Client: The target is the Mor transcription activator domain-containing protein from Clostridiaceae: MASIPFYEVKEVIGEEAAQKMMEAFPCTNIYIPNRMPEFPDNETRNQYIKNLFFNSAKSVNEIADRFGLSIDRVRKIINE

The starting antibody Fv, with heavy (HC) and light (LC) chains each numbered sequentially, is: VH: EVQLLESGGGLVQPGGSLRLSCAVSGITFGDYFDNWVRQAPGKGLEWIGIISQEGLAAYATWAKGRFTISRDNSKNTVYLQMNSLRAEDTAVYYCARSSVRDGRVSEFDLWGQGTLVTVSS VL: DIQMTQSPSSVSASVGDRVTITCQSSPSSSITEVSWYQQKPGKAPKLLIYETSSLQSGVPSRFSGSGSGTDFTLTISSLQPEDFATYYCGGDDWNRVTYTFGGGTKVEIK

The predicted pose of the binder on its target:
Amino acid sequence: MASIPFYEVKEVIGEEAAQKMMEAFPCTNIYIPNRMPEFPDNETRNQYIKNLFFNSAKSVNEIADRFGLSIDRVRKIINE
Amino acid sequence: EVQLLESGGGLVQPGGSLRLSCAVSGITFGDYFDNWVRQAPGKGLEWIGIISQEGLAAYATWAKGRFTISRDNSKNTVYLQMNSLRAEDTAVYYCARSSVRDGRVSEFDLWGQGTLVTVSS
Amino acid sequence: DIQMTQSPSSVSASVGDRVTITCQSSPSSSITEVSWYQQKPGKAPKLLIYETSSLQSGVPSRFSGSGSGTDFTLTISSLQPEDFATYYCGGDDWNRVTYTFGGGTKVEIK
């Protein structure tokens, strides 16, 4: 489990962005993902998955590949 | 060509249950979804839900919990199970098909003739 | 909540008239394409226009569709006796897995 001093964050993103980040999220813990999340939460992602299937006729396999989910998980999401 | 025929409508008492069938005749090439749509007497069209070829289904919010769509591909038939029926469920029930063309879902390009369900004491 | 508002609810017209019917999606929906249906009494609906402006096979060229954003229009350029019917718009709502219909427009003989 890594913890990074805020000074190191500032060196990466610059003074102005660091100041905004400190003002928006003071005294909090933030998870830094290894890639940019496409959706704010799983509920929103799952609704988009259902719409891809029923409105755009994307296959379960195509959806599973795109979202890094198992075929069975995608089927469960579509049926929820 | 491809034809849809609904059956199973009739008179049912409030609180009762009824299962409608949509028999599909003819051979469909390509992908499609099957839908149930209803129309109360003198009123407009109301979408109920959709089912894929493999049996994955989704519903209008008002229908979820009371209505279930299923299919039996060996009989080329789609079903609508309706439970806890109320007077406001009185309607003609249609099955309708959405065709998939070039990765796009076409709206209801094929309709059955409908079957009447009357919910009355 | 109402996701498609169709207007007018009825129109009286004569053979030969140009008839325009409109459908407006609500701000809370994500309907970007509509279909148009014709329904005669005692019959199932019939698809006329898909993907807003594409004419379904076998439908006369006097029917046309247009629109973008939230506003969609069906036009009958020269009304014929067989066109007296009720017309519905419908579309996919990307904010939820649903299909939704407008309330319908009855085209009556004047």

Consultant: All structures and binding effects here come from computation, not measurement.

Client: The first step combines HC F33→V and HC L56→F. F33 rests against target F53, F54 and A57, and L56 against target F53, I78 and N79. What happens?

Consultant: The pair is predicted to be very harmful, and no reliable pose emerges. Valine may leave a hydrophobic gap, or phenylalanine may crowd its neighbours. The starting design remains the current lead.

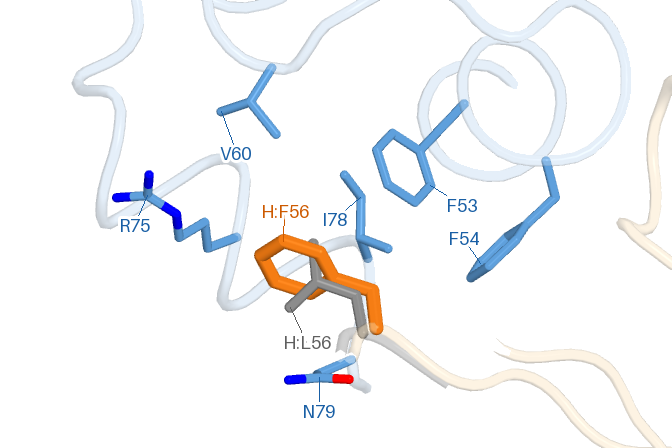
HC L56→F is overlaid on the starting pose near target F53, I78 and N79, with the old side chain gray, the new orange and target residues blue. The close-ups each come from a single predicted structure, whose polar contacts are dashed; a bond that most other predictions lack is treated as absent in the text.

Client: What about HC E54→D with HC A57→T? E54 grazes target F53, V60 and R75, while HC A57 makes a backbone hydrogen bond to target N79.

Consultant: This ranks better and becomes the current lead. D54 forms a salt bridge with R75, and T57 keeps the backbone bond. Either edit could be responsible.

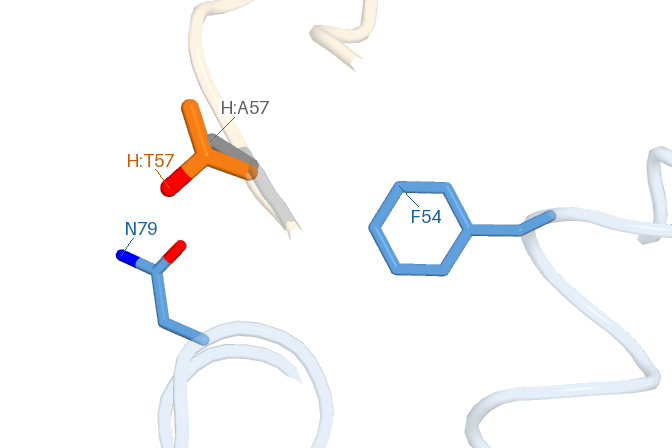
HC A57→T is shown with target F54 and N79.

Client: And HC I50→Q with LC R96→N? I50 leans on target F54, and R96 brushes target Q47.

Consultant: Together they rank far worse, with no trustworthy pose. A polar amide may suit the F54 ring poorly, though the LC edit could also matter.

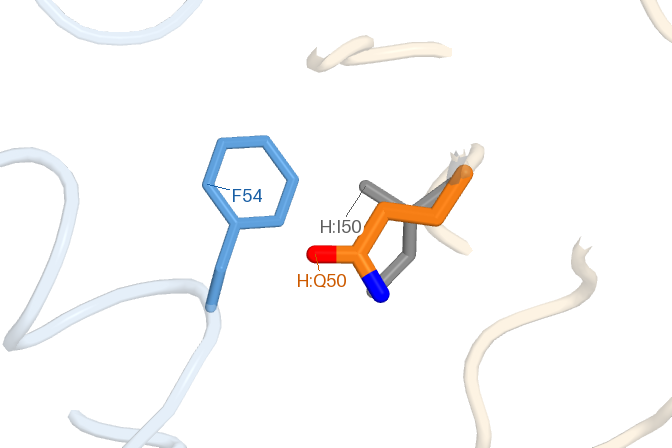
HC I50→Q is shown with target F54.

Client: Next come HC F33→Y, against target F53, F54 and A57, and LC D92→R, where aspartate touches target N55.

Consultant: The pair is predicted to be beneficial, so both enter the current lead. Y33 keeps the ring contacts and hydrogen-bonds to the F53 backbone, while R92 still touches N55. HC V105 trades target S56 for N55 and A57, bonding backbone to backbone with N55, and LC W94 stops pressing on target Y48 and N51. The added bonds plausibly help, but neither edit earns sole credit.

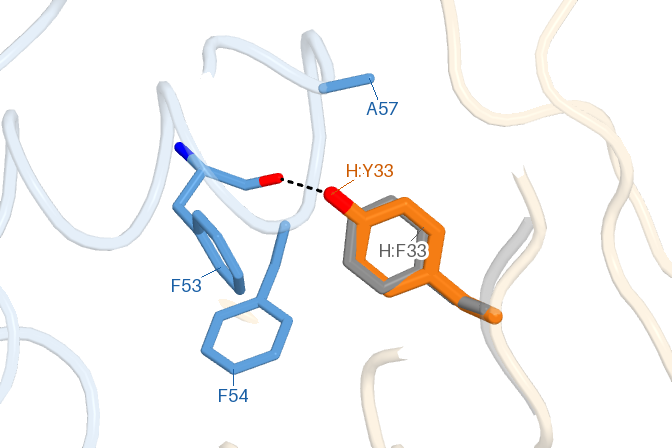
HC F33→Y is shown with target F53, F54 and A57.

Client: How do HC T57→L and LC N95→D fare? T57 bonds to target N79 through both backbone and side chain, and N95 has a backbone bond to target N51.

Consultant: They rank worse and are dropped. Both backbone bonds survive, and LC R92 gains a hydrogen bond to target N55, but leucine lacks threonine's hydroxyl. That loss or the new negative charge may be the cost.

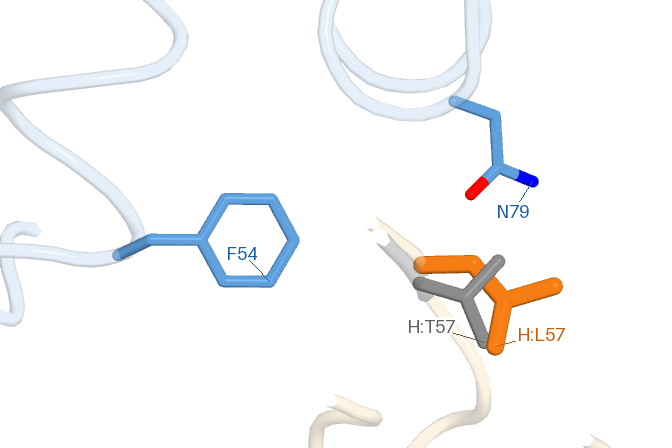
HC T57→L is shown with target F54 and N79.

Client: Suppose HC D54→E restores the glutamate. The aspartate has that salt bridge to target R75.

Consultant: That is predicted to be helpful, and it joins the current lead. E54 only skims target F53 and V60. LC R92 gains a hydrogen bond to target N55, while LC W94 loses its backbone bond to target N51. The contacts give no clear explanation, but the salt bridge appears dispensable.

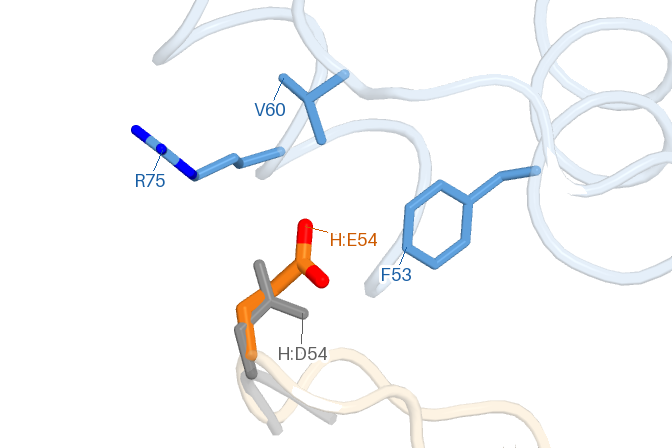
HC D54→E is shown with target F53, V60 and R75.

Client: What does HC V100→M do, given that valine sits against target A57?

Consultant: It is predicted to be strongly deleterious. Methionine still touches A57, so the contacts don't reveal why. Perhaps this spot needs a compact, branched side chain.

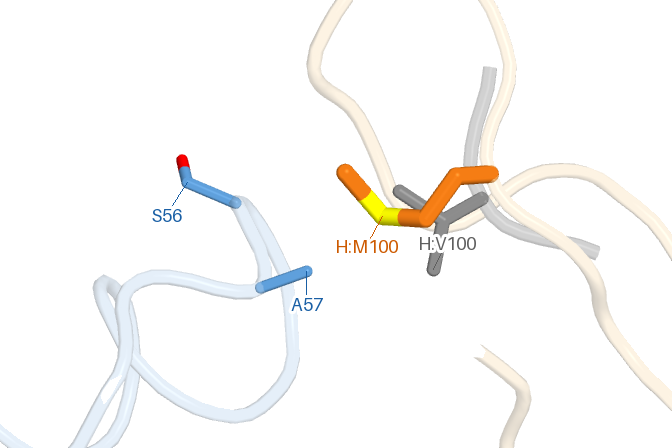
HC V100→M is shown with target S56 and A57.

Client: And LC N95→R, where asparagine has the backbone bond to target N51?

Consultant: It ranks worse. R95 adds a backbone bond to target Q47 and LC W94 regains its own to N51, but LC R92 loses its hydrogen bond to target N55. The longer side chain may shift the loop unfavorably.

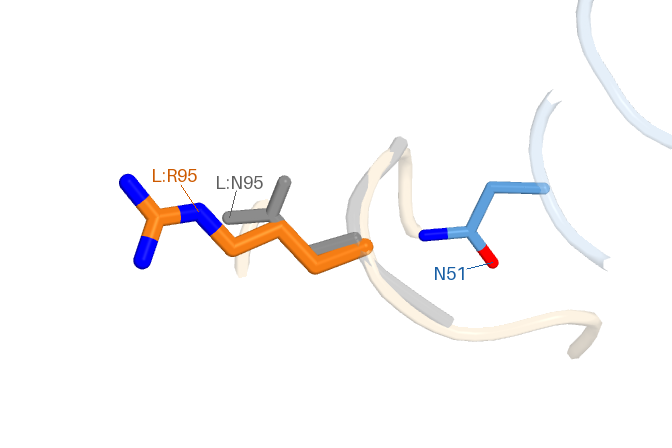
LC N95→R is shown with target N51.

Client: What about HC L56→F alone? Leucine now nestles among target F53, R75, I78 and N79.

Consultant: Even alone, it is predicted to be harmful. The ring additionally reaches target F54, but HC T57 loses its backbone bond to N79. Extra bulk probably displaces the neighbouring backbone.

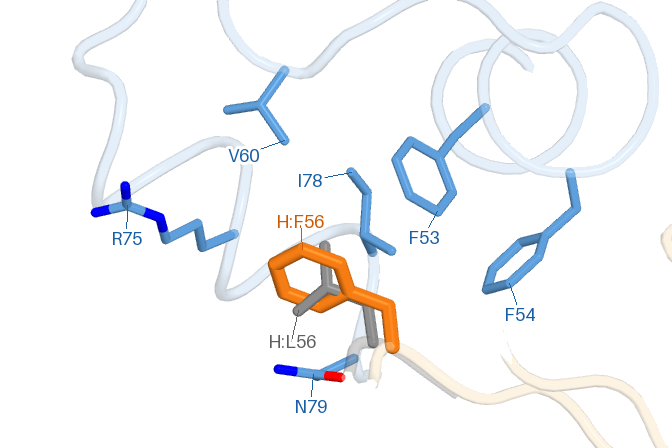
HC L56→F is shown with target F53, F54, R75, I78 and N79.

Client: Take LC N95→W, again starting from the backbone bond to target N51.

Consultant: This ranks worse than the current lead. Tryptophan lies against target T44 and Q47, and its backbone bond moves to Q47. LC W94 and V97 gain contact with N51, but LC R92 and D93 lose their bonds to target N55, and HC V105 leaves target F54. As with arginine, new contacts seem to come at the expense of N55.

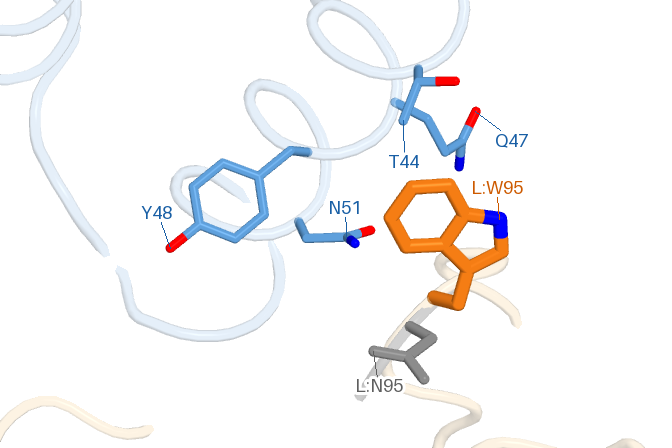
LC N95→W is shown with target T44, Q47, Y48 and N51.

Client: Now HC L56→R with HC V105→Q. L56 contacts target F53, R75, I78 and N79, while V105 covers target F54, N55 and A57 and bonds to the N55 backbone.

Consultant: The combination is predicted to be very deleterious, and its pose is uncertain. Arginine might repel R75, and both edits put polar groups against hydrophobic surface.

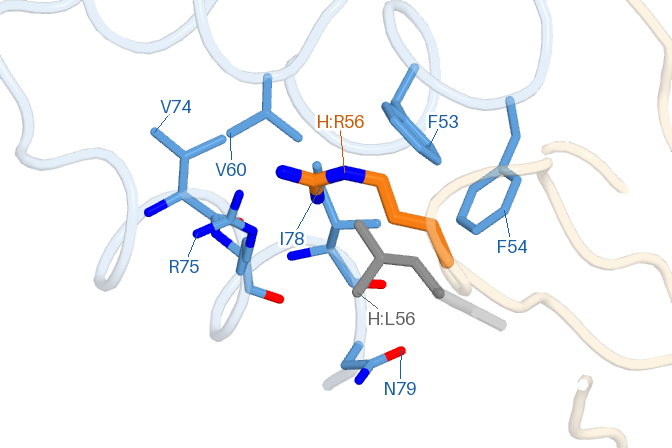
HC L56→R is overlaid on the earlier pose near target F53, R75, I78 and N79.

Client: How about HC F29→L with LC N95→S? F29 has no lasting target contact, and N95 has its backbone bond to target N51.

Consultant: These are predicted to be neutral, so the current lead stands. L29 likewise makes no lasting contact, S95 keeps the bond, and LC W94 regains its backbone bond to N51. A small polar residue seems tolerated at LC 95.

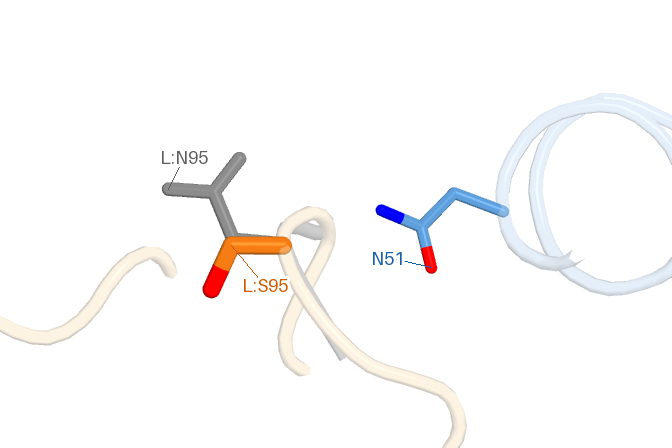
LC N95→S is shown with target N51.

Client: And HC Y33→T with LC N95→M? Y33 lies against target F53, F54 and A57 and bonds to the F53 backbone, while N95 bonds to target N51.

Consultant: They rank far worse and yield no dependable pose. Threonine probably cannot fill the ring's space, though methionine may share the blame.

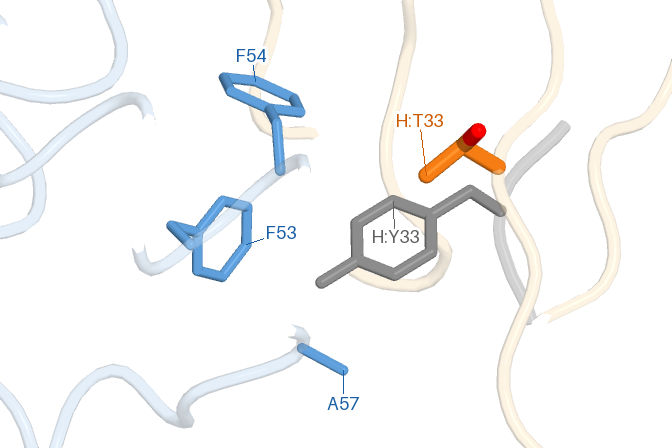
HC Y33→T is shown with target F53, F54 and A57.

Client: What of HC Y33→F with HC L56→D? Both old residues touch target F53, Y33 also bonding to its backbone and L56 reaching target R75, I78 and N79.

Consultant: This is predicted to be very harmful. D56 gains a salt bridge to R75 and a hydrogen bond to N79. However, F33 loses the F53 bond and contact with target A57, and HC V105 leaves target F54. Burying a charge beside F53 and I78 may cost more than the bridge returns, but the edits aren't separated.

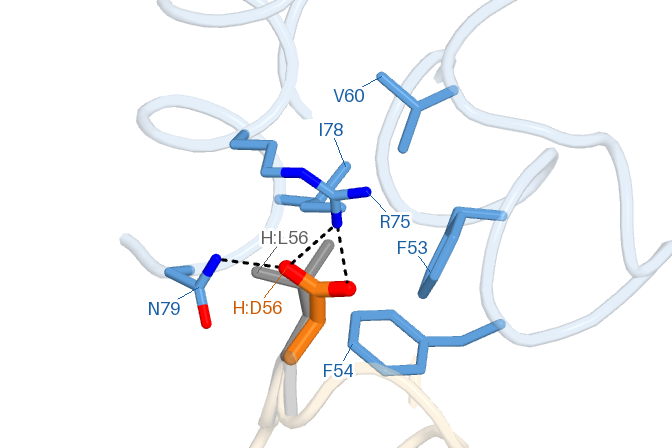
HC L56→D is shown with target F53, R75, I78 and N79.

Client: Consider HC Y33→H with LC N95→K, at the same contacts with target F53, F54 and A57, and with target N51.

Consultant: That ranks far worse, without a credible pose. Histidine's smaller, more polar ring may replace tyrosine poorly, and lysine is another long side chain at LC 95.

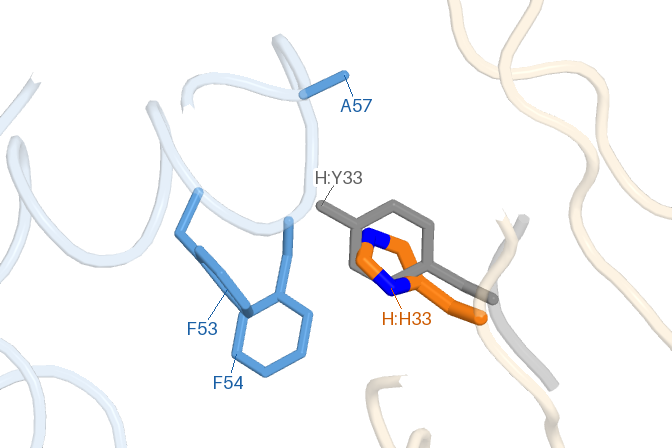
HC Y33→H is shown with target F53, F54 and A57.

Client: And HC R104→A with LC R96→S? R104 lightly touches target N55 and S56, and R96 now has a backbone bond to N55.

Consultant: The pair is predicted to be strongly deleterious. A104 has no lasting contact, and S96 merely brushes target Q47 and N51. LC W94 gains contact with target Y48 and N51, but HC V105 loses both target F54 and N55. One or both arginines may hold the loops in place around N55.

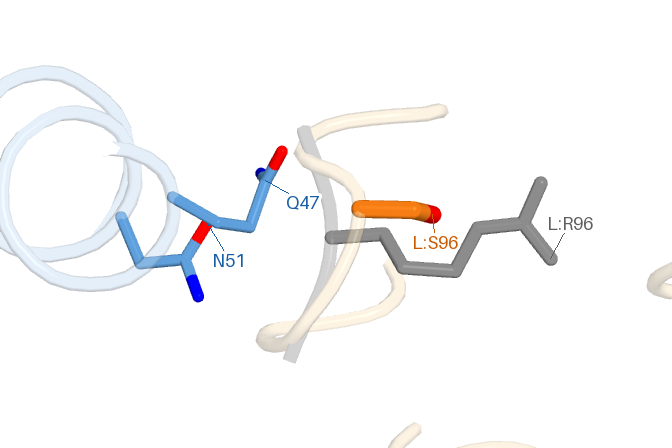
LC R96→S is shown with target Q47 and N51.

Client: Which design comes out best overall?

Consultant: The current lead, carrying HC F33→Y, HC A57→T and LC D92→R. It ranks far better than the start, with moderate confidence in its predicted interface. Its sequence is: VH: EVQLLESGGGLVQPGGSLRLSCAVSGITFGDYYDNWVRQAPGKGLEWIGIISQEGLTAYATWAKGRFTISRDNSKNTVYLQMNSLRAEDTAVYYCARSSVRDGRVSEFDLWGQGTLVTVSS VL: DIQMTQSPSSVSASVGDRVTITCQSSPSSSITEVSWYQQKPGKAPKLLIYETSSLQSGVPSRFSGSGSGTDFTLTISSLQPEDFATYYCGGRDWNRVTYTFGGGTKVEIK

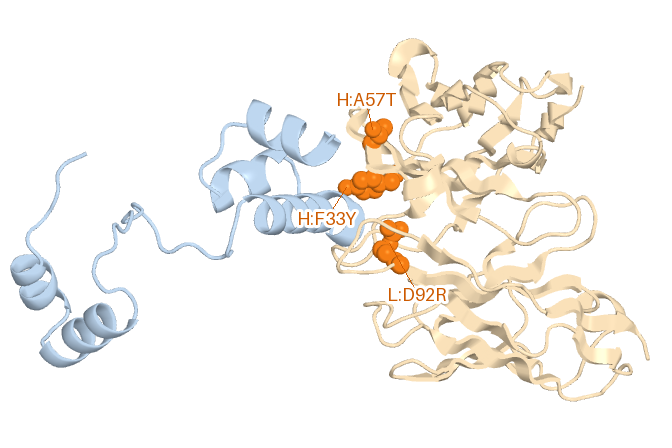
The whole complex shows the target pale blue, the binder pale orange and side chains differing from the start as orange spheres.

Client: So what does this target want from a binder?

Consultant: The predictions favor hydrophobic cover over target F53, F54 and A57: tyrosine at HC 33, leucine at HC 56, isoleucine at HC 50 and valines at HC 100 and 105. Around that, they favor hydrogen bonds, from HC T57 to target N79, and from HC V105 and LC R92, D93 and R96 to target N55, mostly through the backbone. LC 95 suits a small, uncharged polar residue beside target N51.

They disfavor bulk at HC 56 and LC 95, methionine at HC 100, and trading HC E54 for aspartate to reach target R75. On the weaker evidence of paired edits, they also argue against shrinking HC 33, making the hydrophobic positions polar, or removing HC R104 and LC R96.